The target is a FLYWCH-type domain-containing protein from Trichinella.

Target sequence: MAADLHLVLNNRNKYNLVYEGRVHNLRHTNFEDKQWVCQRVRSGCRGTVYTNLEVNTVLRSTPHSETCTADESVLYRIEKRNTLKRRAGEETKTVPQIYGEECNCASTSLETAGQFPTYKKVKAAMYRSRAKRFPPTASNTPAAGNSSSEKSKAAINTTRLL

Starting minibinder sequence: SQLDRLDRFYDLVEDYIDQGDPEAARYMDIYEFVYRERRPGRSIEALAREYARREGPERAAEMRRLLAR

A model of the two together, with the target as the first chain:
């Protein structure tokens, strides 16, 4: 059977590999393969996956540490977080409304009901995504609209805009 | 720049939260503090000093390491 490989975008628009319930970062690409290392390498996990360049075949792998537990819901959570962030940056609906709509949709399945990210965990990411598209003024009540100028970016630092 | 360092910090912590990292709770506290308290003219070092007053110097050193990446 073919390996279940999934590519997801991270916050820097780079692909991560989700494989066997763990997230891997791209370490190296050569002429024949890509080396993916477990994102938990900071916690001592040495799990590594080598794929072909097309990322549709596992060529070899090394095991994850015993403390690096597989999480079969991690792909779902990453995909939902990416959807929430995308909608926040593209739509005029409020962040709470977007979250409520996606959360409500997720509750229609037992398989996904307990796996949806909490609002606390995604709120800042959603507002950050929106602010990149529509930079806000200072946190007080702004009298003028935003612009993409350097002056607007300086004012945005008060509101924690990236 | 400080803005780019903050952007990388947020992106890093959000990725850790996504993967269910056991240390994510510690990083979430730092994330929320920086998100709430960052404003124009306030340096990362000023944020770290305020965080040290609230949470102790060990936690502030961790914040500085995360923001240095």
């Amino acid at each position: 059977m073919a390996a279940d490989l999934h590519l997801v975008l991270n916050n820097r628009n780079k692909y991560n590999l989700v494989y066997e319930g763990r997230v891997h970062n791209l370490r190296h690409t050569n002429f024949e393969d890509k080396q993916w290392v477990c994102q938990r390498v900071r916690s001592g996990c040495r799990g590594t996956v080598y794929t072909n360049l097309e990322v549709n075949t596992v060529l070899r792998s090394t095991p994850h540490s015993e403390t690096c537990t597989a999480d079969e819901s991690v792909l779902y959570r990453i995909e939902k977080r990416n959807t929430l962030k995308r909608r926040a940056g593209e739509e005029t609906k409020t962040v709470p409304q977007i979250y409520g709509e996606e959360c409500n949709c997720a509750s229609t399945s037992l398989e996904t009901a307990g796996q949806f990210p909490t609002y606390k965990k995604v709120k800042a990411a959603m507002y950050r995504s929106r602010a990149k598209r529509f930079p806000p003024t200072a946190s007080n009540t702004p009298a003028a609209g935003n612009s993409s100028s350097e002056k607007s970016k300086a004012a945005i630092n008060t509101t924690r805009l990236l | 720049s400080q803005l780019d360092r903050l952007d990388r910090f947020y992106d890093l912590v959000e990725d850790y939260i996504d993967q269910g990292d056991p240390e994510a709770a510690r990083y979430m506290d730092i994330y929320e503090f920086v998100y709430r308290e960052r404003r124009p003219g306030r340096s990362i070092e000023a944020l770290a000093r305020e965080y040290a007053r609230r949470e102790g110097p060990e936690r502030a050193a961790e914040m500085r390491r995360l923001l240095a990446r």

None of these binders has been made or assayed; all structures and binding effects are predictions.

## Variant 1

Binding-wise, the tyrosine 35 to glutamine variant is predicted to be essentially unchanged. Tyr35, in binder helix 2, rests against target Arg160, whereas glutamine only grazes target Ala124. The aromatic contact therefore seems dispensable. The starting design remains the incumbent.

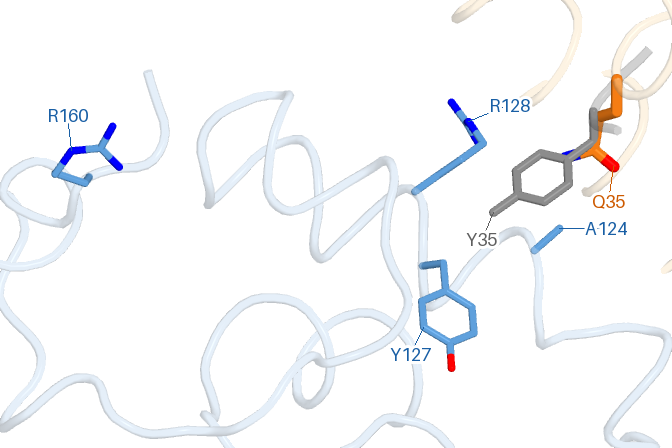
Tyrosine 35 (gray) to glutamine (orange), with target Ala124, Tyr127, Arg128 and Arg160 (blue). Only one of the repeated predictions is pictured each time, with dashes for its possible hydrogen bonds; the text goes by what most predictions agree on, which may be fewer bonds.

## Variant 2

Following leucine 12 to threonine and tyrosine 31 to glutamate, predicted binding is greatly enhanced. Neither residue at position 12, in binder helix 1, contacts the target consistently. Glu31, in helix 2, keeps the tyrosine's contact with target Ala124 and adds a salt bridge to target Arg128. The binder shifts: its Asp7 and Asp11 give up their bridges to Arg128, while Asp11 gains a hydrogen bond to the backbone of target Asn11. The new charge pair plausibly helps, although the substitutions are not separated. Both are carried forward.

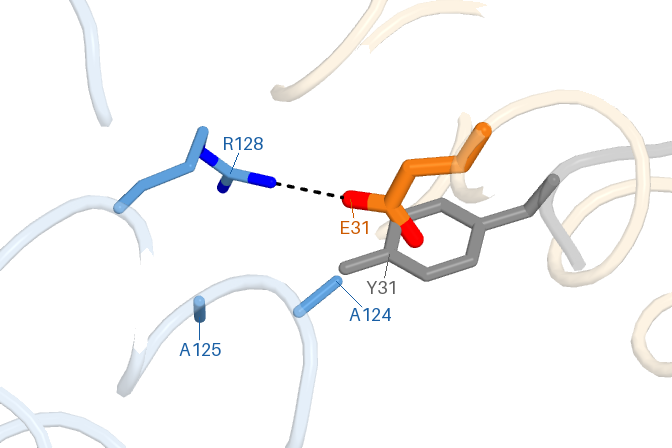
Tyrosine 31 to glutamate, with target Ala124, Ala125 and Arg128.

## Variant 3

With glutamate 14 to glutamine and glutamate 32 to arginine, the binder's modelled hold on the target is much weaker. In the incumbent, Glu14 bridges target Arg81, Lys85 and Arg128, and Glu32 bridges target Lys123. The variant cannot be placed reliably, probably because neutralizing one charge and reversing another suits this basic surface poorly. Neither substitution is kept.

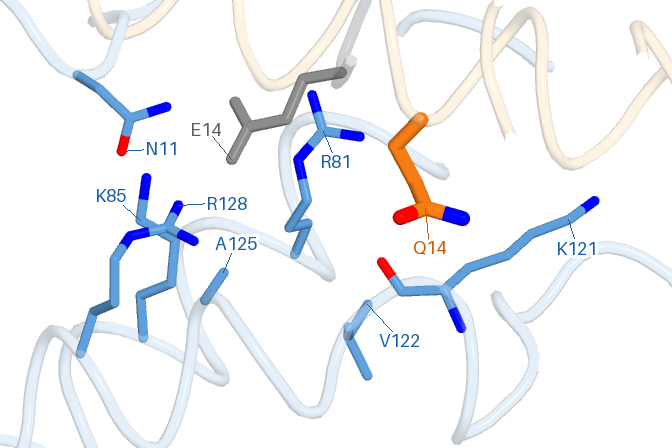
Glutamate 14 to glutamine, overlaid on the incumbent's pose, with target Arg81, Lys85 and Arg128.

## Variant 4

The variant combining tyrosine 16 to tryptophan and glutamine 19 to arginine is expected to bind far less tightly than the incumbent. Binder Tyr16 only brushes target Arg42, but Gln19 hydrogen-bonds with target Gln39 and, through its backbone, target Arg40. No dependable arrangement emerges for the variant. Added bulk or positive charge near these arginines could be responsible. The incumbent stands.

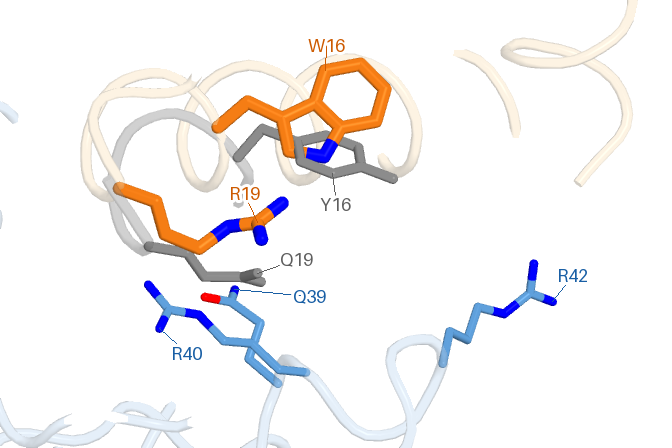
Glutamine 19 to arginine and tyrosine 16 to tryptophan, with target Gln39, Arg40 and Arg42.

## Variant 5

Versus the incumbent, the tyrosine 35 to arginine variant is predicted to bind better. Binder Tyr35 now lies against target Tyr127 and Arg128 and hydrogen-bonds to the Tyr127 backbone. Arginine instead packs against target Ala124 and Tyr127, close to the like charge of target Lys123. These contacts do not readily explain the gain. Arg35 is adopted.

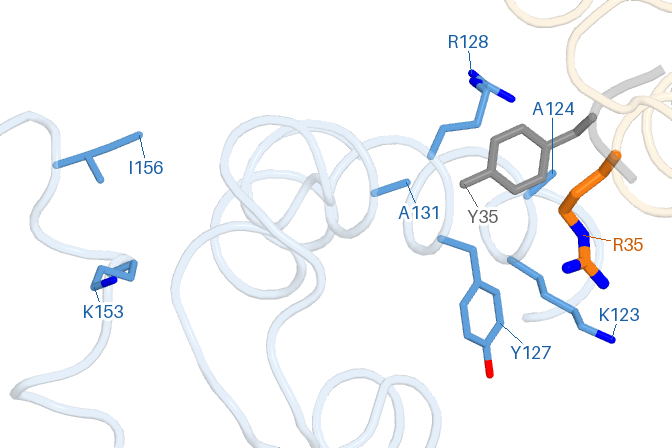
Tyrosine 35 to arginine, with target Lys123, Ala124, Tyr127 and Arg128.

## Variant 6

With glutamine 19 to leucine and glutamate 32 to arginine, the modelled variant seems to bind far less strongly than the incumbent. Binder Leu19 preserves the backbone hydrogen bond to target Arg40 and adds packing against target Val23 and Gln39. Binder position 32 loses its marginal contact with target Lys123, and the binder moves, breaking the bridge from its Glu14 to target Arg81. Charge reversal at 32, shared with variant 3, is a plausible cause. Both substitutions are discarded.

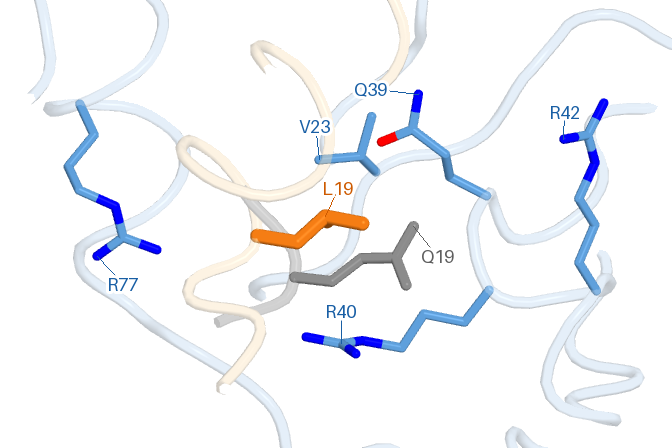
Glutamine 19 to leucine, with target Val23, Gln39 and Arg40.

## Variant 7

In predicted binding, the variant with glutamate 31 to alanine and arginine 35 to tyrosine is severely impaired. Alanine cannot reproduce the bridge from binder Glu31 to target Arg128, and the binder's placement becomes uncertain. Variant 2 differs from this design only in having Glu31, which points to the glutamate's importance. The incumbent is retained.

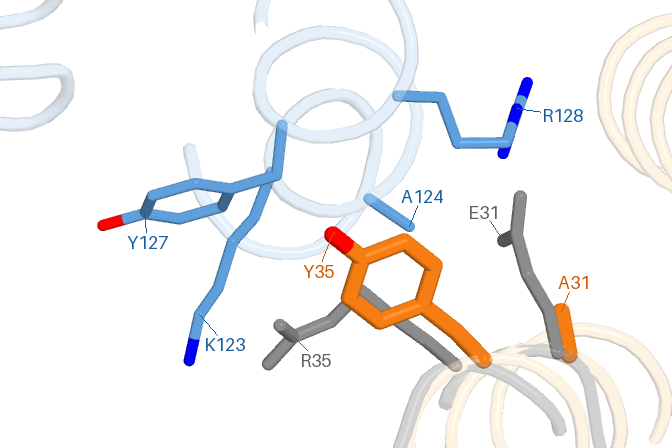
Arginine 35 to tyrosine and glutamate 31 to alanine, overlaid on the incumbent's pose, with target Ala124, Tyr127 and Arg128.

## Variant 8

Following aspartate 7 to serine and arginine 69 to tyrosine, computed binding is sharply reduced. Binder position 7 makes only glancing contacts before and after, while Tyr69 removes a like charge near target Arg42. These local changes explain little, but the binder also shifts, and its Asp11 loses hydrogen bonding to target Asn11, which may matter more. Neither substitution is kept.

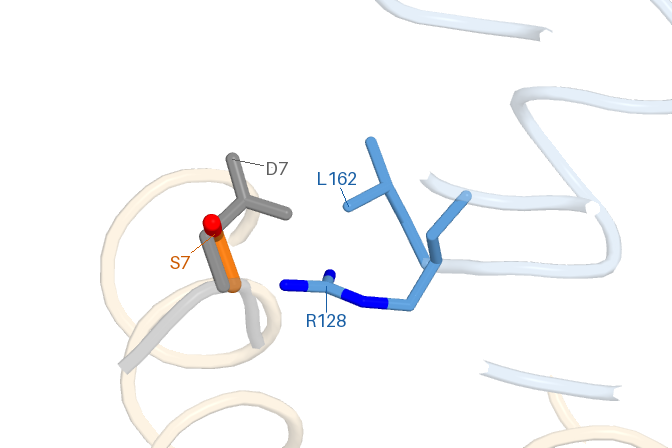
Aspartate 7 to serine, with the incumbent overlaid on the new pose beside target Arg128 and Leu162.

## Variant 9

With tyrosine 10 to phenylalanine and aspartate 11 to glutamate, the binder's predicted hold is much weaker. In the incumbent, Tyr10 lies against target Asn11 and Arg128, while Asp11 hydrogen-bonds to Asn11 and bridges target Arg12. The variant has no trustworthy bound model. Glutamate preserves the charge, but its extra methylene may misplace the carboxylate; the lost hydroxyl could also contribute. The incumbent stands.

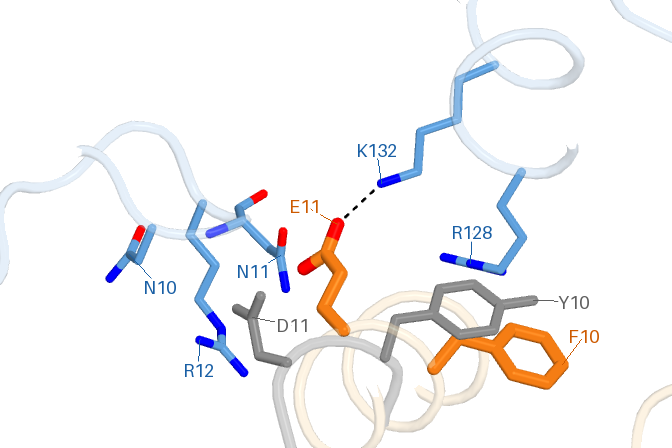
Aspartate 11 to glutamate and tyrosine 10 to phenylalanine, with target Asn11, Arg12 and Arg128.

## Variant 10

The variant combining arginine 35 to methionine and arginine 69 to glutamine is expected to bind more tightly than the incumbent. The binder's arginines sit near target Lys123 and Arg42, respectively. Met35 packs against target Ala124 and Arg128 without that charge, and Gln69 makes no persistent contact. Reduced repulsion at either site could account for the gain. Both substitutions are carried forward.

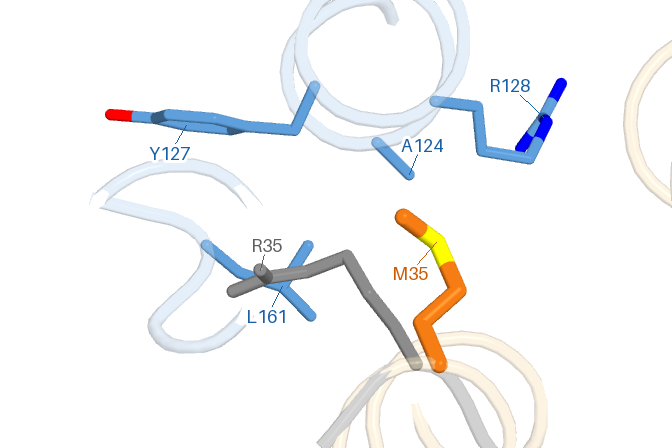
Arginine 35 to methionine, with the earlier binder overlaid on the new pose beside target Ala124, Tyr127 and Arg128.

## Variant 11

Versus the incumbent, isoleucine 17 to methionine with glutamine 19 to tyrosine gives far worse predicted binding. Binder position 17 contacts target Lys121 either way. Tyr19 hydrogen-bonds to the backbone of target Val23 but forfeits the glutamine's hydrogen bonds with target Gln39 and Arg40, possibly a poor exchange. Both substitutions are discarded.

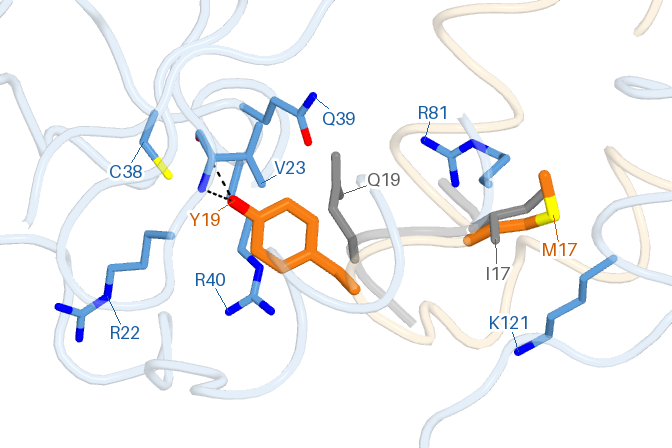
Glutamine 19 to tyrosine and isoleucine 17 to methionine, with target Val23, Gln39, Arg40 and Lys121.

## Variant 12

With tyrosine 10 to phenylalanine and glutamate 14 to glycine, the modelled variant appears to bind far less strongly. Binder Phe10 still rests on target Arg128, but Gly14 loses the bridges to target Arg81, Lys85 and Arg128, and the binder shifts. Losing this carboxylate is the likelier cause, and glycine may also destabilize helix 1. The incumbent is retained.

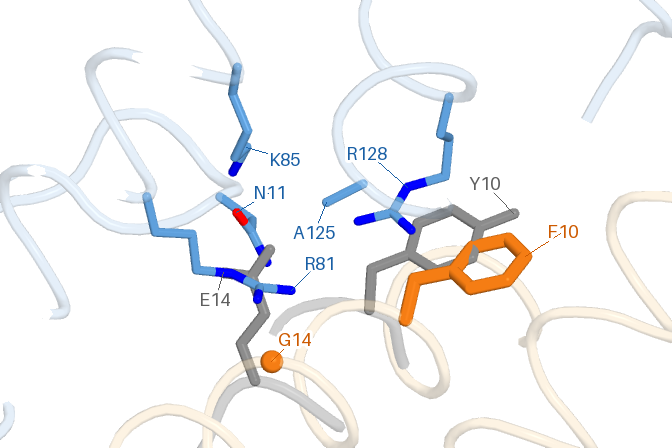
Glutamate 14 to glycine and tyrosine 10 to phenylalanine, with target Arg81, Lys85 and Arg128.

## Variant 13

Binding-wise, the variant with aspartate 11 to tryptophan and glutamate 31 to leucine is predicted to be greatly impaired. Hydrophobic side chains replace the carboxylates that pair with target Arg12 and Arg128, and no reliable placement is found. The loss of charge complementarity probably contributes. Neither substitution is kept.

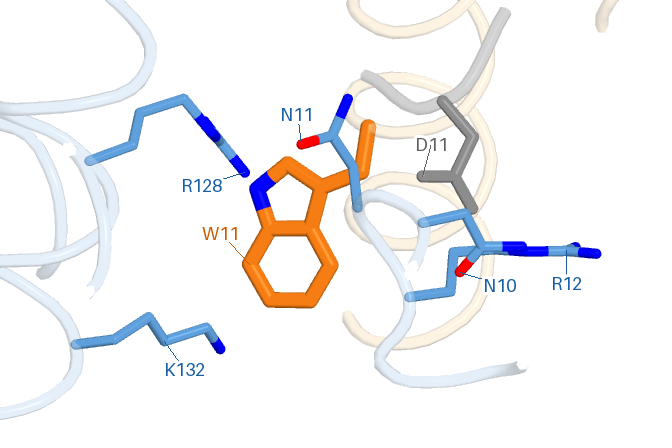
Aspartate 11 to tryptophan, with target Asn10, Asn11, Arg12 and Arg128.

## Variant 14

Following tyrosine 10 to histidine and aspartate 11 to glutamate, computed binding is reduced. Binder His10 adds a hydrogen bond to target Arg128, and Glu11 keeps the bridge to target Arg12. However, binder positions 11 and 14 both stop hydrogen-bonding to target Asn11, suggesting that the longer acid fits less well. The incumbent stands.

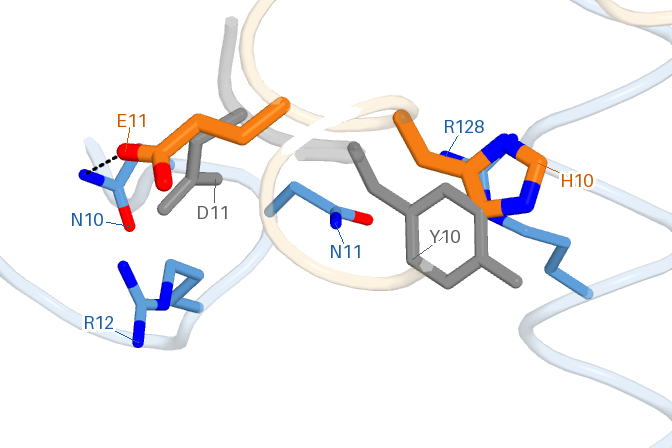
Aspartate 11 to glutamate and tyrosine 10 to histidine, with target Asn11, Arg12 and Arg128.

## Variant 15

In the glutamine 19 to serine variant, the binder's predicted hold is about the same. Serine loses contact with target Gln39, retains the backbone hydrogen bond to target Arg40 and gains a hydrogen bond to target Arg42. One polar contact apparently offsets another. The incumbent keeps Gln19.

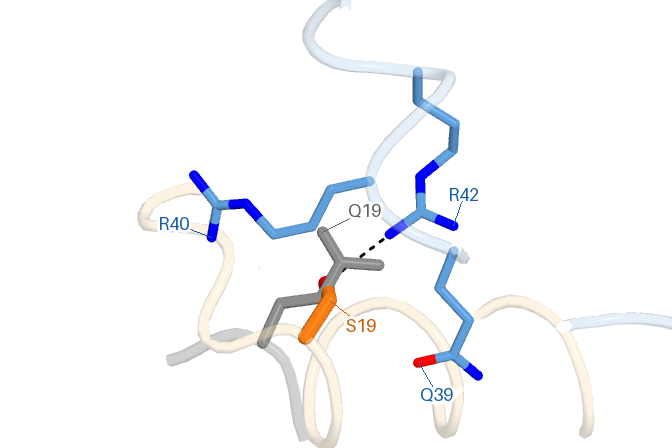
Glutamine 19 to serine, with target Gln39, Arg40 and Arg42.

## Variant 16

The variant combining tyrosine 10 to glutamate and methionine 35 to valine is expected to bind more tightly than the incumbent. Binder Glu10 keeps the packing against target Arg128 and adds a salt bridge, while Val35 lies against target Tyr127 and Arg128, leaving Ala124. The binder shifts so that its Asp11 also bridges Arg128. More negative charge around this arginine may help, although neither substitution is isolated. Both are adopted.

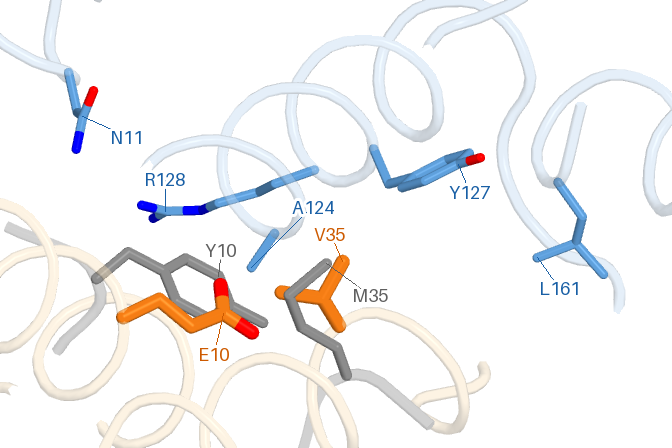
Methionine 35 to valine and tyrosine 10 to glutamate, with target Ala124, Tyr127 and Arg128.

## Variant 17

Versus the incumbent, aspartate 11 to glutamate with proline 40 to alanine gives far worse predicted binding. Binder Glu11 keeps the bridge to target Arg12 but loses that to Arg128, and hydrogen-bonds to target Asn10 instead of Asn11. In the binder's loop, Ala40 loses the proline's packing against target Pro136. Either change could underlie the decline and the accompanying shift in pose. Neither is kept.

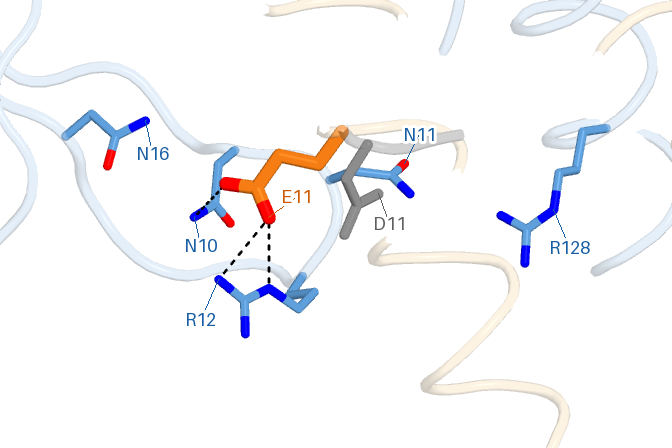
Aspartate 11 to glutamate, with target Asn10, Asn11, Arg12 and Arg128.

## What the predictions favor

Variant 16 is the best design, with a confidently modelled interface and far better predicted binding than the start. It carries Glu10, Thr12, Glu31, Val35 and Gln69.

Final sequence: SQLDRLDRFEDTVEDYIDQGDPEAARYMDIEEFVVRERRPGRSIEALAREYARREGPERAAEMRRLLAQ

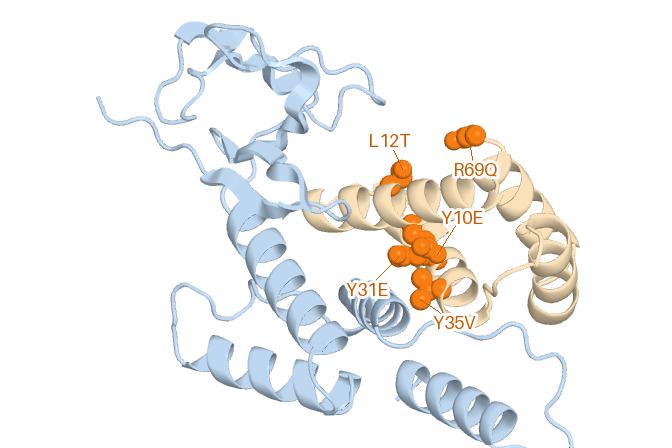
The final complex, with the target pale blue, the binder pale orange and side chains that differ from the start as orange spheres.

The predictions favor an acidic binder face against this basic target. On helix 1, Glu10, Asp11 and Glu14 converge on target Arg128, while Asp11, Glu14 and Asp18 pair with target Arg12, Lys85 and Arg81, respectively. Position 11 appears to need the shorter acid, since every variant with glutamate there fares worse, though always alongside another substitution. On helix 2, Glu32 pairs with target Lys123, and Glu31 is favored, even though the final model retains only its packing against target Ala124.

Binder position 19 accepts a neutral polar residue, glutamine or serine, beside target Arg40. Position 35 tolerates varied side chains, with uncharged methionine or valine in the best designs. The predictions argue against removing the acids at 11, 14 and 31 and, on the evidence of paired substitutions, against serine at 7, arginine at 32, or arginine, leucine or tyrosine at 19.